# Reshaping a nanobody against a DUF4262 protein

An arginine, flanked by glycine and tyrosine in a surface loop, marks this site on a DUF4262 domain-containing protein from Alphaproteobacteria. All structures and outcomes here came from calculations on modelled complexes, not from measurement.

Target: MPTSRDPMSIVQDNIDRTGQHLFAIFGSDDEPAFVYTVGNAVRGLPELLLIGNFRATVAGGILNDLGTIMRKQERALSGDIGLGGRYPVRIRRASEGAKFKWTIQAGQYLGHDHYDVLQVLLCDYDGHYPGERGCNPDFGVPLA

Starting nanobody: EVQLVESGGGLVQAGGSLRLSCVASGITVSINALAWYRQPPGNERDWVASIYKDRIYYADSVKGRFTVSRDNAKNTLYLQMNSLEPEDTATYYCWDPNNLIWGQGTLVTVSS

Modelled complex:
């Protein structure tokens, strides 16, 4: 390698260019995959977290679209948000524990844990979100 | 060929009401996913509401003021808009997410 880039300089470059960086974490037999943002907290906005064994490019695209909406409106997302599909995505506030189980690299980037996390929920084909009766188990992800 | 034709837009004072219509052809409103979007002047389109099967969803900004309904005999989707605010001024569009078809839009202007 002619120049070894610090992984955090790549993170910083993406934040500078677009407003956020995406971390995609592979799942295991015991834990689902997930994707989350780093960088929104610099603007006083929450970071976004999407848990589930969805295609990483699809999950990442959703978080990029939502991040763009959030940064343009300059306030946290809430409620249901339509992104052009059959059903909206749903926003919920994650617990404080999410910072230490899921969005770990956000705290490392910031050097502190003073930020909020929003979890983005997808519903199943019949419109059931995680925690609702009848939700397809593939969509019944942990509530962070 | 899928077509969506909106109507019912106009000028209304703040606090007033309007009902928008979206007449569909080439799809059946009772079984197909449909949505309302709006584009404020000089801005991008914003999601307003979605309906699919027996589920209806609203953006927080319109929840409690706007209501989506259908008339299956007329193959028409409605948006009842109450307690209108100047911030509701926009061109309102009907959207078919399966066929990726927009209507032509209908302009709503809310004056204070």
């Amino acid at each position: 390698m002619p120049t070894s880039r610090d992984p955090m300089s790549i993170v910083q470059d993406n934040i500078d260019r677009t407003g956020q960086h995406l971390f995609a974490i592979f799942g295991s037999d015991d834990e689902p995959a997930f994707v989350y943002t780093v960088g929104n907290a610099v603007r006083g906005l929450p970071e976004l977290l999407l848990i589930g064994n969805f295609r990483a490019t699809v999950a990442g695209g959703i978080l990029n679209d939502l991040g763009t909406i959030m940064r343009k409106q300059e306030r946290a997302l809430s409620g249901d948000i339509g992104l052009g599909g059959r059903y909206p995505v749903r926003i919920r506030r994650a617990s404080e524990g999410a910072k230490f189980k899921w969005t770990i690299q956000a705290g490392q980037y910031l050097g502190h844990d003073h930020y909020d996390v929003l979890q983005v929920l997808l519903c199943d084909y019949d419109g059931h979100y995680p925690g609702e009766r009848g939700c397809n188990p593939d969509f019944g992800v942990p509530l962070a | 060929e899928v077509q969506l034709v909106e109507s019912g837009g106009g000028l209304v004072q703040a606090g007033g009401s309007l009902r928008l219509s979206c007449v569909a052809s080439g799809i059946t409103v009772s079984i197909n996913a449909l949505a309302w979007y709006r584009q404020p002047p000089g801005n991008e389109r914003d999601w307003v509401a979605s309906i699919y099967k027996d589920r209806i969803y609203y953006a927080d900004s319109v929840k409690g003021r706007f209501t989506v309904s259908r008339d299956n005999a007329k193959n028409t989707l409605y948006l009842q808009m109450n307690s209108l605010e100047p911030e509701d001024t926009a061109t309102y569009y009907c959207w078919d997410p399966n066929n990726l078809i927009w209507g032509q839009g209908t302009l709503v202007t809310v004056s204070s």

Numbering runs sequentially along each chain, without an antibody scheme. Each candidate was built from and compared with the parent, the best design up to that point.

## 1. Position 50

Leucine in place of Ser50, in CDR2, was predicted to bind far more weakly. The serine had only grazed the target's Arg86, and the candidate gave no reliable complex. There may have been no room for a larger side chain.

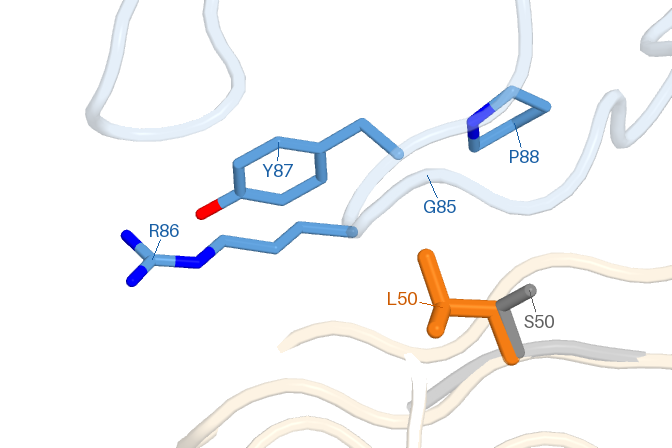
Leucine in place of Ser50, overlaid on the parent's pose near the target's Arg86 and Tyr87, with the old side chain gray, the new orange and target residues blue. In every panel, a dashed line is a polar contact in that particular model; the text follows the consensus of the predictions, so the two can differ.

## 2. Position 59

Histidine in place of Ala59, also in CDR2, was strongly disfavored by the calculation. Alanine had lain at the fringe of the target's Asp80. No dependable pose emerged with histidine, a result that so faint a contact did not explain.

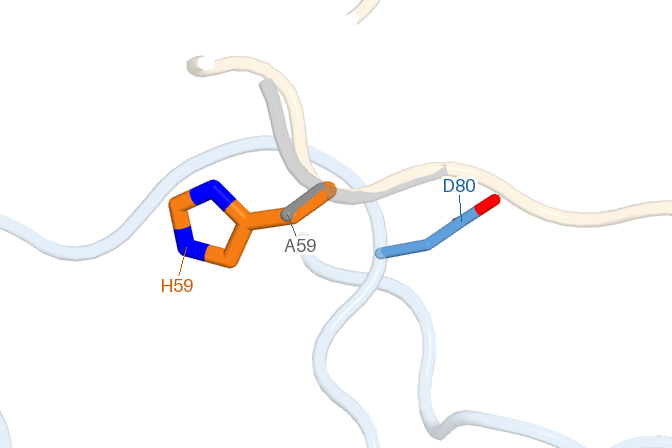
Histidine in place of Ala59, overlaid on the parent's pose beside the target's Asp80.

## 3. Positions 52, 57, 98 and 100

Threonine in place of Tyr52, phenylalanine in place of Tyr57, aspartate in place of Asn98 and arginine in place of Leu100 were together predicted to bind far more tightly. This candidate became the parent.

In CDR3, Asp98 turned a hydrogen bond with the target's Arg86 into a salt bridge, while Arg100, like the leucine, made no lasting contact. In CDR2, Phe57 still lay against the target's Tyr87, Pro88 and Tyr129 but lacked the hydroxyl that had bonded to the Gly127 backbone. Thr52 touched the target's Tyr87 but no longer Arg86, and the binder's Lys53 lost its salt bridge to the target's Asp126. The new charge pair was a plausible source of the gain, though no substitution could be credited alone.

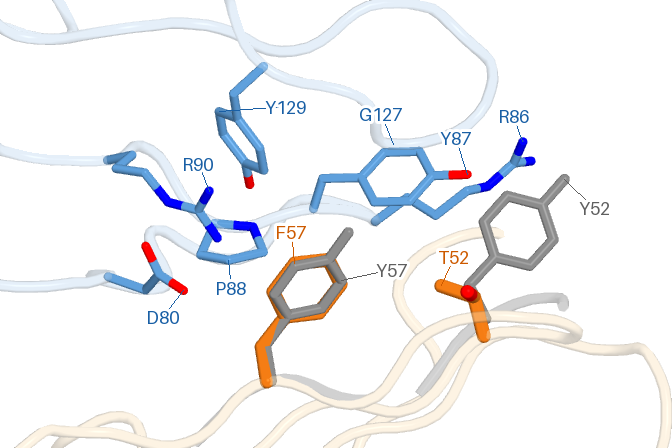
Phenylalanine in place of Tyr57 and threonine in place of Tyr52, with the target's Arg86, Tyr87, Pro88 and Tyr129.

## 4. Position 97

With valine in place of Pro97, in CDR3, predicted binding weakened. Both residues rested on the target's Gly85 and Arg86, so the contacts did not explain the difference. Proline's ring restricts the backbone and may have held the loop in shape.

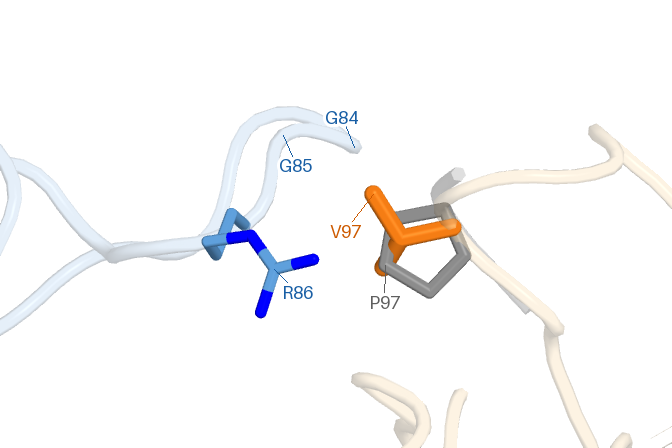
Valine in place of Pro97, beside the target's Gly84, Gly85 and Arg86.

## 5. Position 52

Tyrosine in place of Thr52 was favored by the calculation. The restored ring lay against the target's Arg86 as well as Tyr87. The binder's Lys53 regained its salt bridge to the target's Asp126 and bonded to the Tyr125 backbone, while the binder's Arg55 settled against the target's Gly127. An aromatic face suits arginine's flat, charged tip and may also have positioned its CDR2 neighbours. This became the parent, retaining Phe57, Asp98 and Arg100.

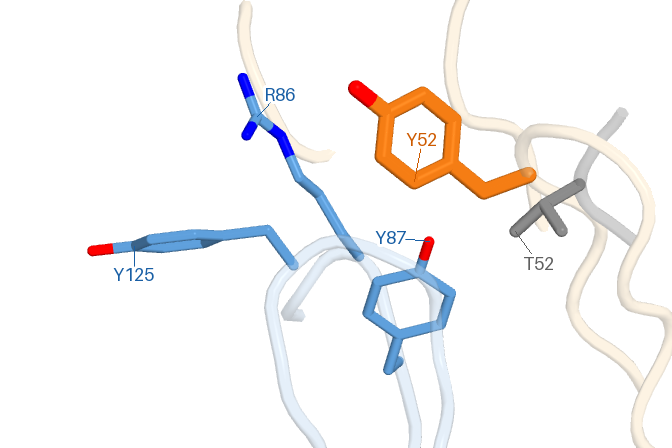
Tyrosine in place of Thr52, with the target's Arg86, Tyr87 and Tyr125.

## 6. Positions 52, 57, 95 and 97

Asparagine in place of Tyr52, arginine in place of Phe57, glycine in place of Trp95 and valine in place of Pro97 were predicted to bind much more weakly. No trustworthy complex was obtained. Several aromatic rings had gone at once, including that of Trp95 in CDR3, which had covered the target's Gly84 and hydrogen-bonded to its backbone.

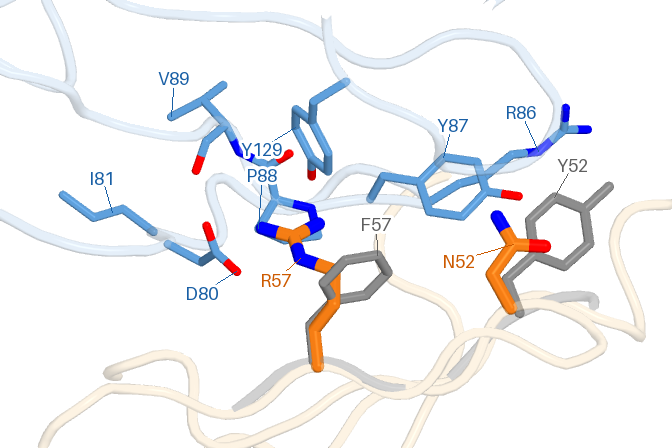
Arginine in place of Phe57 and asparagine in place of Tyr52, overlaid on the parent's pose near the target's Arg86, Tyr87 and Tyr129.

## 7. Positions 52, 58, 97 and 98

The calculation strongly disfavored arginine in place of Tyr52 combined with lysine in place of Tyr58, aspartate in place of Pro97 and serine in place of Asp98.

Arg52 hydrogen-bonded to the target's Tyr87 and Tyr125 but brought positive charge close to Arg86. Asp97 formed a salt bridge and a backbone hydrogen bond with that target arginine, whereas Ser98 lost touch with it. Lys58 gave up a marginal contact with the target's Asp80, and the binder's Lys53 lost its bond to the target's Tyr125. The new polar bonds apparently could not offset the repulsion and other losses.

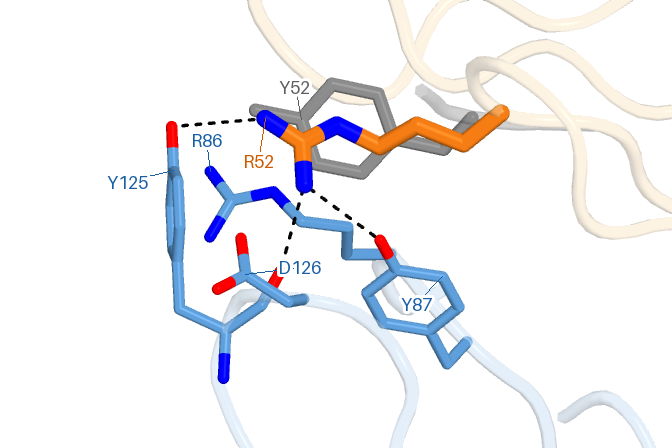
Arginine in place of Tyr52, with the target's Arg86, Tyr87, Tyr125 and Asp126.

## 8. Position 52

Serine in place of Tyr52 was predicted to bind more weakly. It touched and hydrogen-bonded to the target's Tyr87 but did not reach Arg86. The binder's Lys53 lost its bond to the target's Tyr125, and the binder's Asp98 no longer nestled against the target's Arg86. As with threonine, a small polar group seemed a poor replacement for a ring.

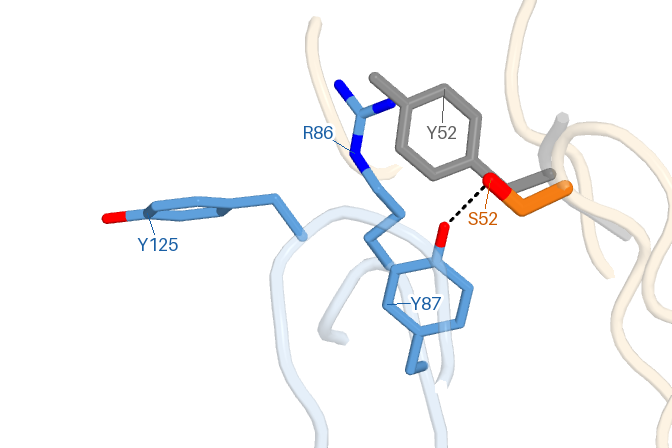
Serine in place of Tyr52, with the target's Arg86, Tyr87 and Tyr125.

## 9. Position 98

Glutamine in place of Asp98 was disfavored by the calculation. Close packing and a salt bridge with the target's Arg86 gave way to a neutral hydrogen bond. This suggested that negative charge mattered here, although glutamine's extra length may also have counted.

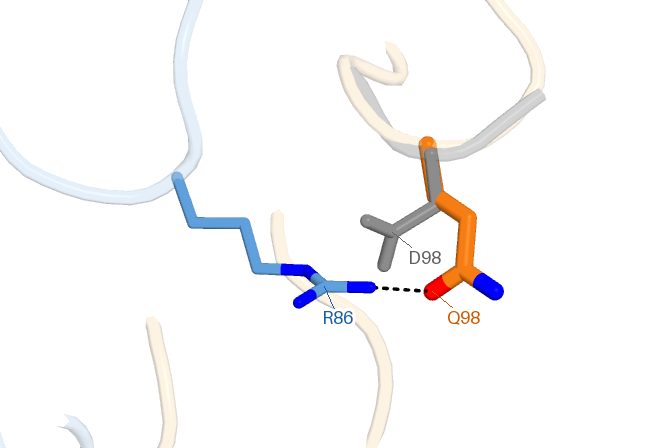
Glutamine in place of Asp98, beside the target's Arg86.

## 10. Positions 50, 53, 59 and 97

Predicted binding fell sharply with aspartate in place of Ser50, tyrosine in place of Lys53, asparagine in place of Ala59 and serine in place of Pro97. The pose was unreliable. Tyrosine could not supply lysine's charge pairing with the target's Asp126, but the enlarged small residues and missing proline were also possible causes.

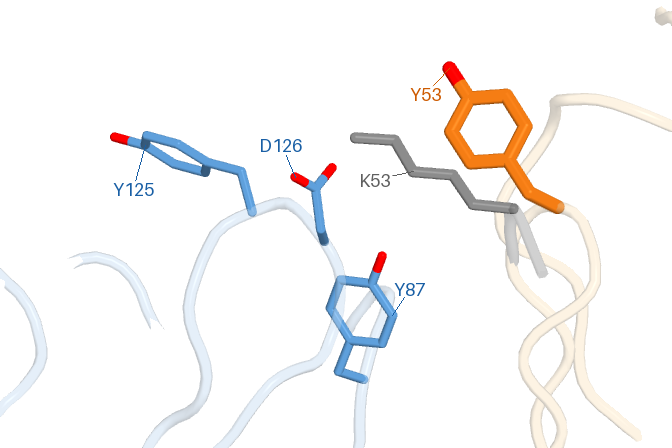
Tyrosine in place of Lys53, overlaid on the parent's pose near the target's Tyr125 and Asp126.

## 11. Positions 33, 55, 59 and 97

Glutamate in place of Ala33, lysine in place of Arg55, histidine in place of Ala59 and tyrosine in place of Pro97 were heavily disfavored by the calculation. No credible pose resulted. In the parent, Ala33 in CDR1 had touched the target's Arg86. Arg55, despite lying near the target's like-charged Arg90, had bonded to the Gly127 backbone and formed a salt bridge with Glu132. Histidine at 59 had already fared poorly alone, so little could be inferred about the rest.

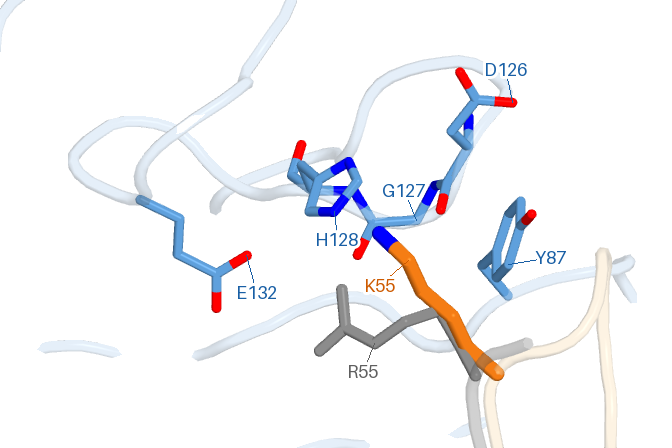
Lysine in place of Arg55, overlaid on the parent's pose near the target's Gly127, His128 and Glu132.

## 12. Positions 53, 57, 97 and 98

A candidate with asparagine in place of Lys53, lysine in place of Phe57, glutamate in place of Pro97 and tryptophan in place of Asp98 was predicted to bind far more weakly. Its placement was uncertain. It lacked the parent's charged partners for the target's Asp126 and Arg86, and lysine probably suited the surface of the target's Tyr87, Pro88 and Tyr129 less well than a ring.

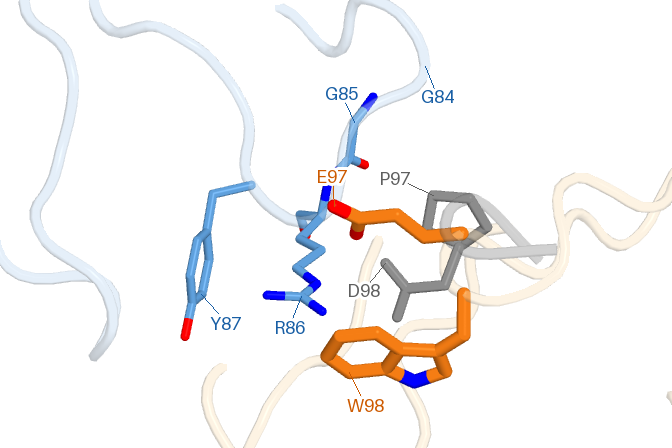
Tryptophan in place of Asp98 and glutamate in place of Pro97, overlaid on the parent's pose near the target's Gly85 and Arg86.

## 13. Positions 55, 59, 97 and 98

Threonine in place of Arg55, proline in place of Ala59, lysine in place of Pro97 and glutamate in place of Asp98 greatly weakened predicted binding. No convincing complex appeared. Glutamate preserved the negative charge, but Lys97 may have repelled the target's Arg86, and threonine could not form a salt bridge with the target's Glu132.

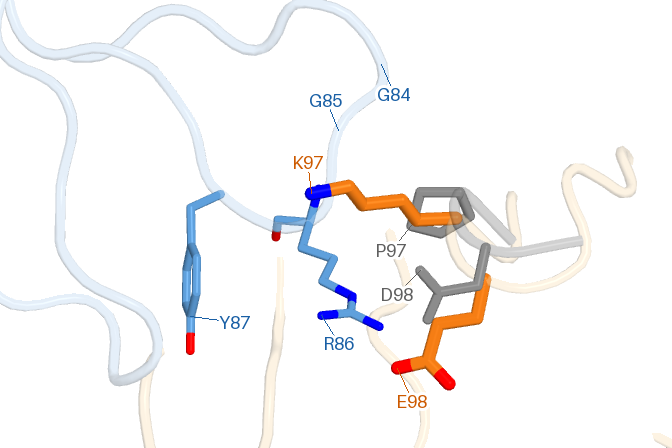
Lysine in place of Pro97 and glutamate in place of Asp98, overlaid on the parent's pose near the target's Gly85 and Arg86.

## 14. Positions 52, 57, 95 and 97

Arginine in place of Tyr52, leucine in place of Phe57, leucine in place of Trp95 and arginine in place of Pro97 were strongly disfavored by the calculation. The pose could not be trusted. Both arginines replaced residues touching the target's Arg86, making repulsion plausible. The leucines lacked flat faces, and Leu95 had no side-chain donor for the target's Gly84.

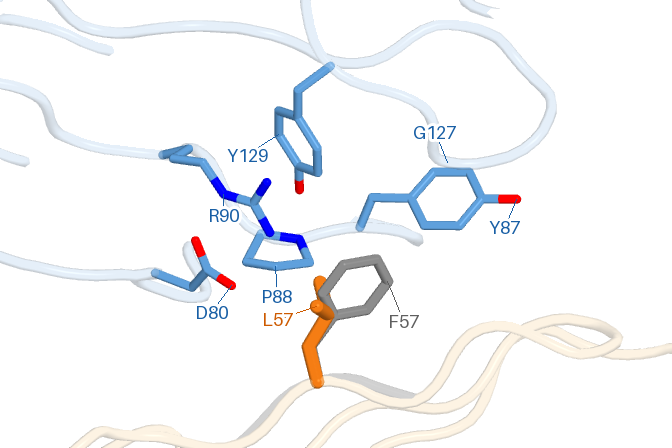
Leucine in place of Phe57, overlaid on the parent's pose near the target's Tyr87, Pro88 and Tyr129.

## 15. Position 52

Lysine in place of Tyr52 was predicted to bind much more weakly. It yielded no secure pose. Small neutral residues here had cost less, suggesting that positive charge beside the target's Arg86 added to the penalty of losing the ring.

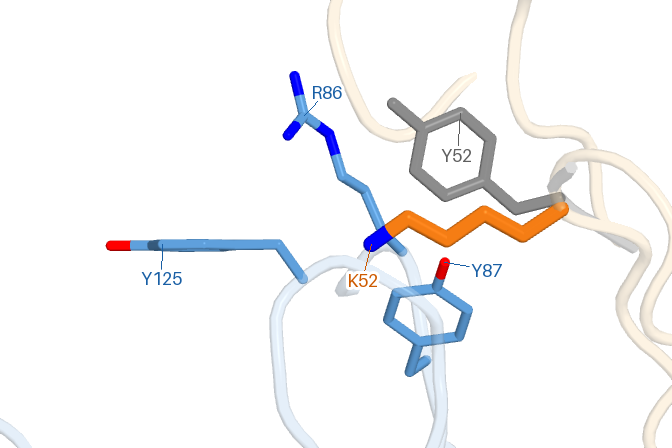
Lysine in place of Tyr52, overlaid on the parent's pose near the target's Arg86, Tyr87 and Tyr125.

## 16. Position 50

The calculation heavily disfavored arginine in place of Ser50. Again no dependable complex replaced the one in which serine grazed the target's Arg86. Since neutral leucine had fared similarly, bulk was a likelier common cause than charge.

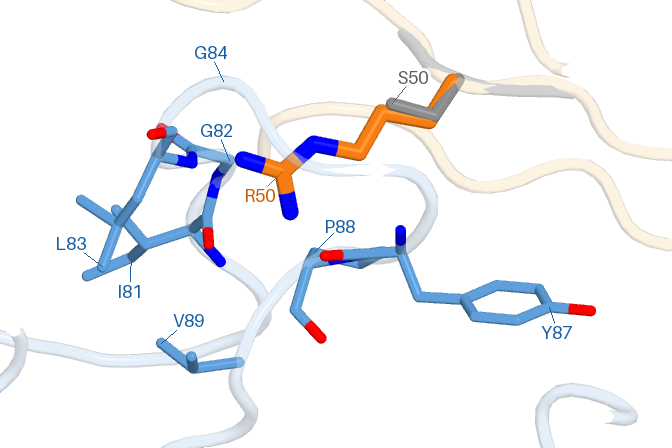
Arginine in place of Ser50, overlaid on the parent's pose near the target's Gly82, Leu83, Tyr87 and Pro88.

## 17. Positions 53, 55, 57 and 58

With aspartate in place of Lys53, tyrosine in place of Arg55, glutamine in place of Phe57 and glutamate in place of Tyr58, binding was predicted to be far weaker. No reliable pose was found. CDR2 had shed a packing ring and its positive charges while gaining acids, a likely mismatch with the target's Asp80, Asp126 and Glu132.

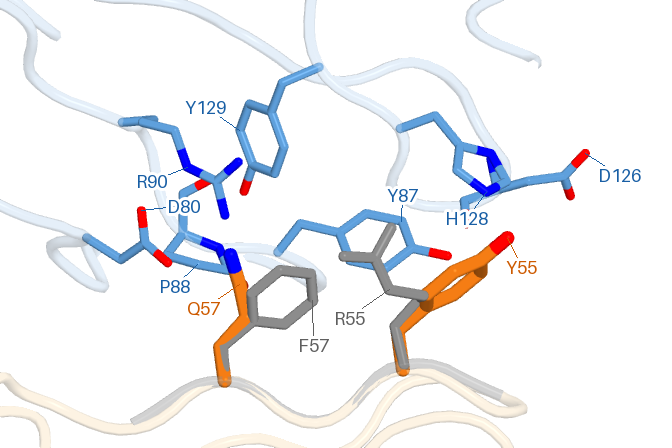
Tyrosine in place of Arg55 and glutamine in place of Phe57, overlaid on the parent's pose near the target's Tyr87, Arg90, His128 and Tyr129.

## 18. Position 52

Phenylalanine in place of Tyr52 left predicted binding essentially unchanged. It lay against the target's Arg86 and Tyr87 as tyrosine had, and the binder's Arg55 gained a hydrogen bond to the target's His128. The ring, rather than the hydroxyl, appeared to matter. The parent kept tyrosine.

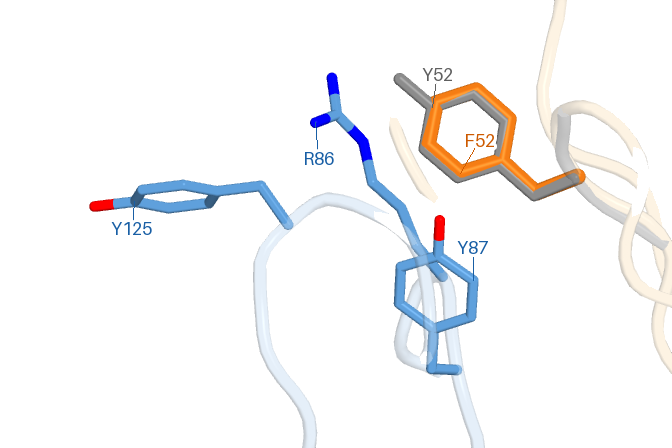
Phenylalanine in place of Tyr52, with the target's Arg86, Tyr87 and Tyr125.

## The resulting design

The best design was candidate 5: EVQLVESGGGLVQAGGSLRLSCVASGITVSINALAWYRQPPGNERDWVASIYKDRIFYADSVKGRFTVSRDNAKNTLYLQMNSLEPEDTATYYCWDPDNRIWGQGTLVTVSS

It carried phenylalanine in place of Tyr57, aspartate in place of Asn98 and arginine in place of Leu100. It was predicted to bind far more tightly than the starting nanobody, with a confidently modelled interface.

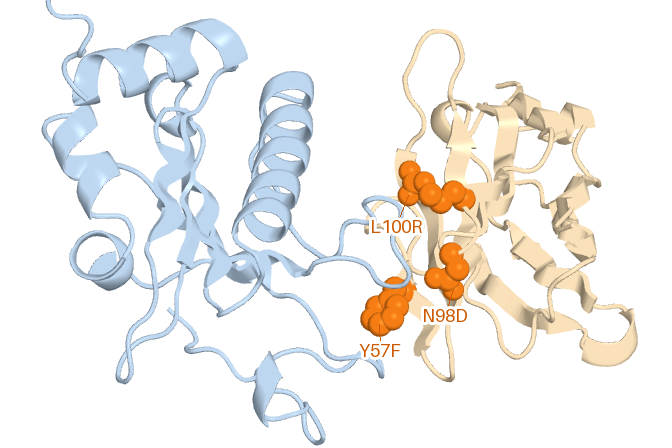
The final complex, target pale blue and binder pale orange, with side chains that differ from the start as orange spheres.

## What this target wants

The predictions favored surrounding the target's Arg86 with an aromatic ring at binder position 52, proline at 97 and aspartate at 98. Single substitutions supported each choice.

Other features of the favored design were not tested individually. Phe57 covered the target's Tyr87, Pro88 and Tyr129, while Lys53 and Arg55 paired with the target's Asp126 and Glu132. Ala33 touched the target's Arg86, and Trp95 and framework Tyr37 bonded to the target's Gly84 backbone. Also in the framework, Trp47 lay against the target's Asp80, Ile81, Gly82 and Pro88, and Glu44 paired with the target's Lys72.

The predictions favored keeping binder positions 50 and 59 small, even though they made little contact. They argued against positive charge or small polar residues at 52, and against combinations that stripped away the interface's rings and salt bridges.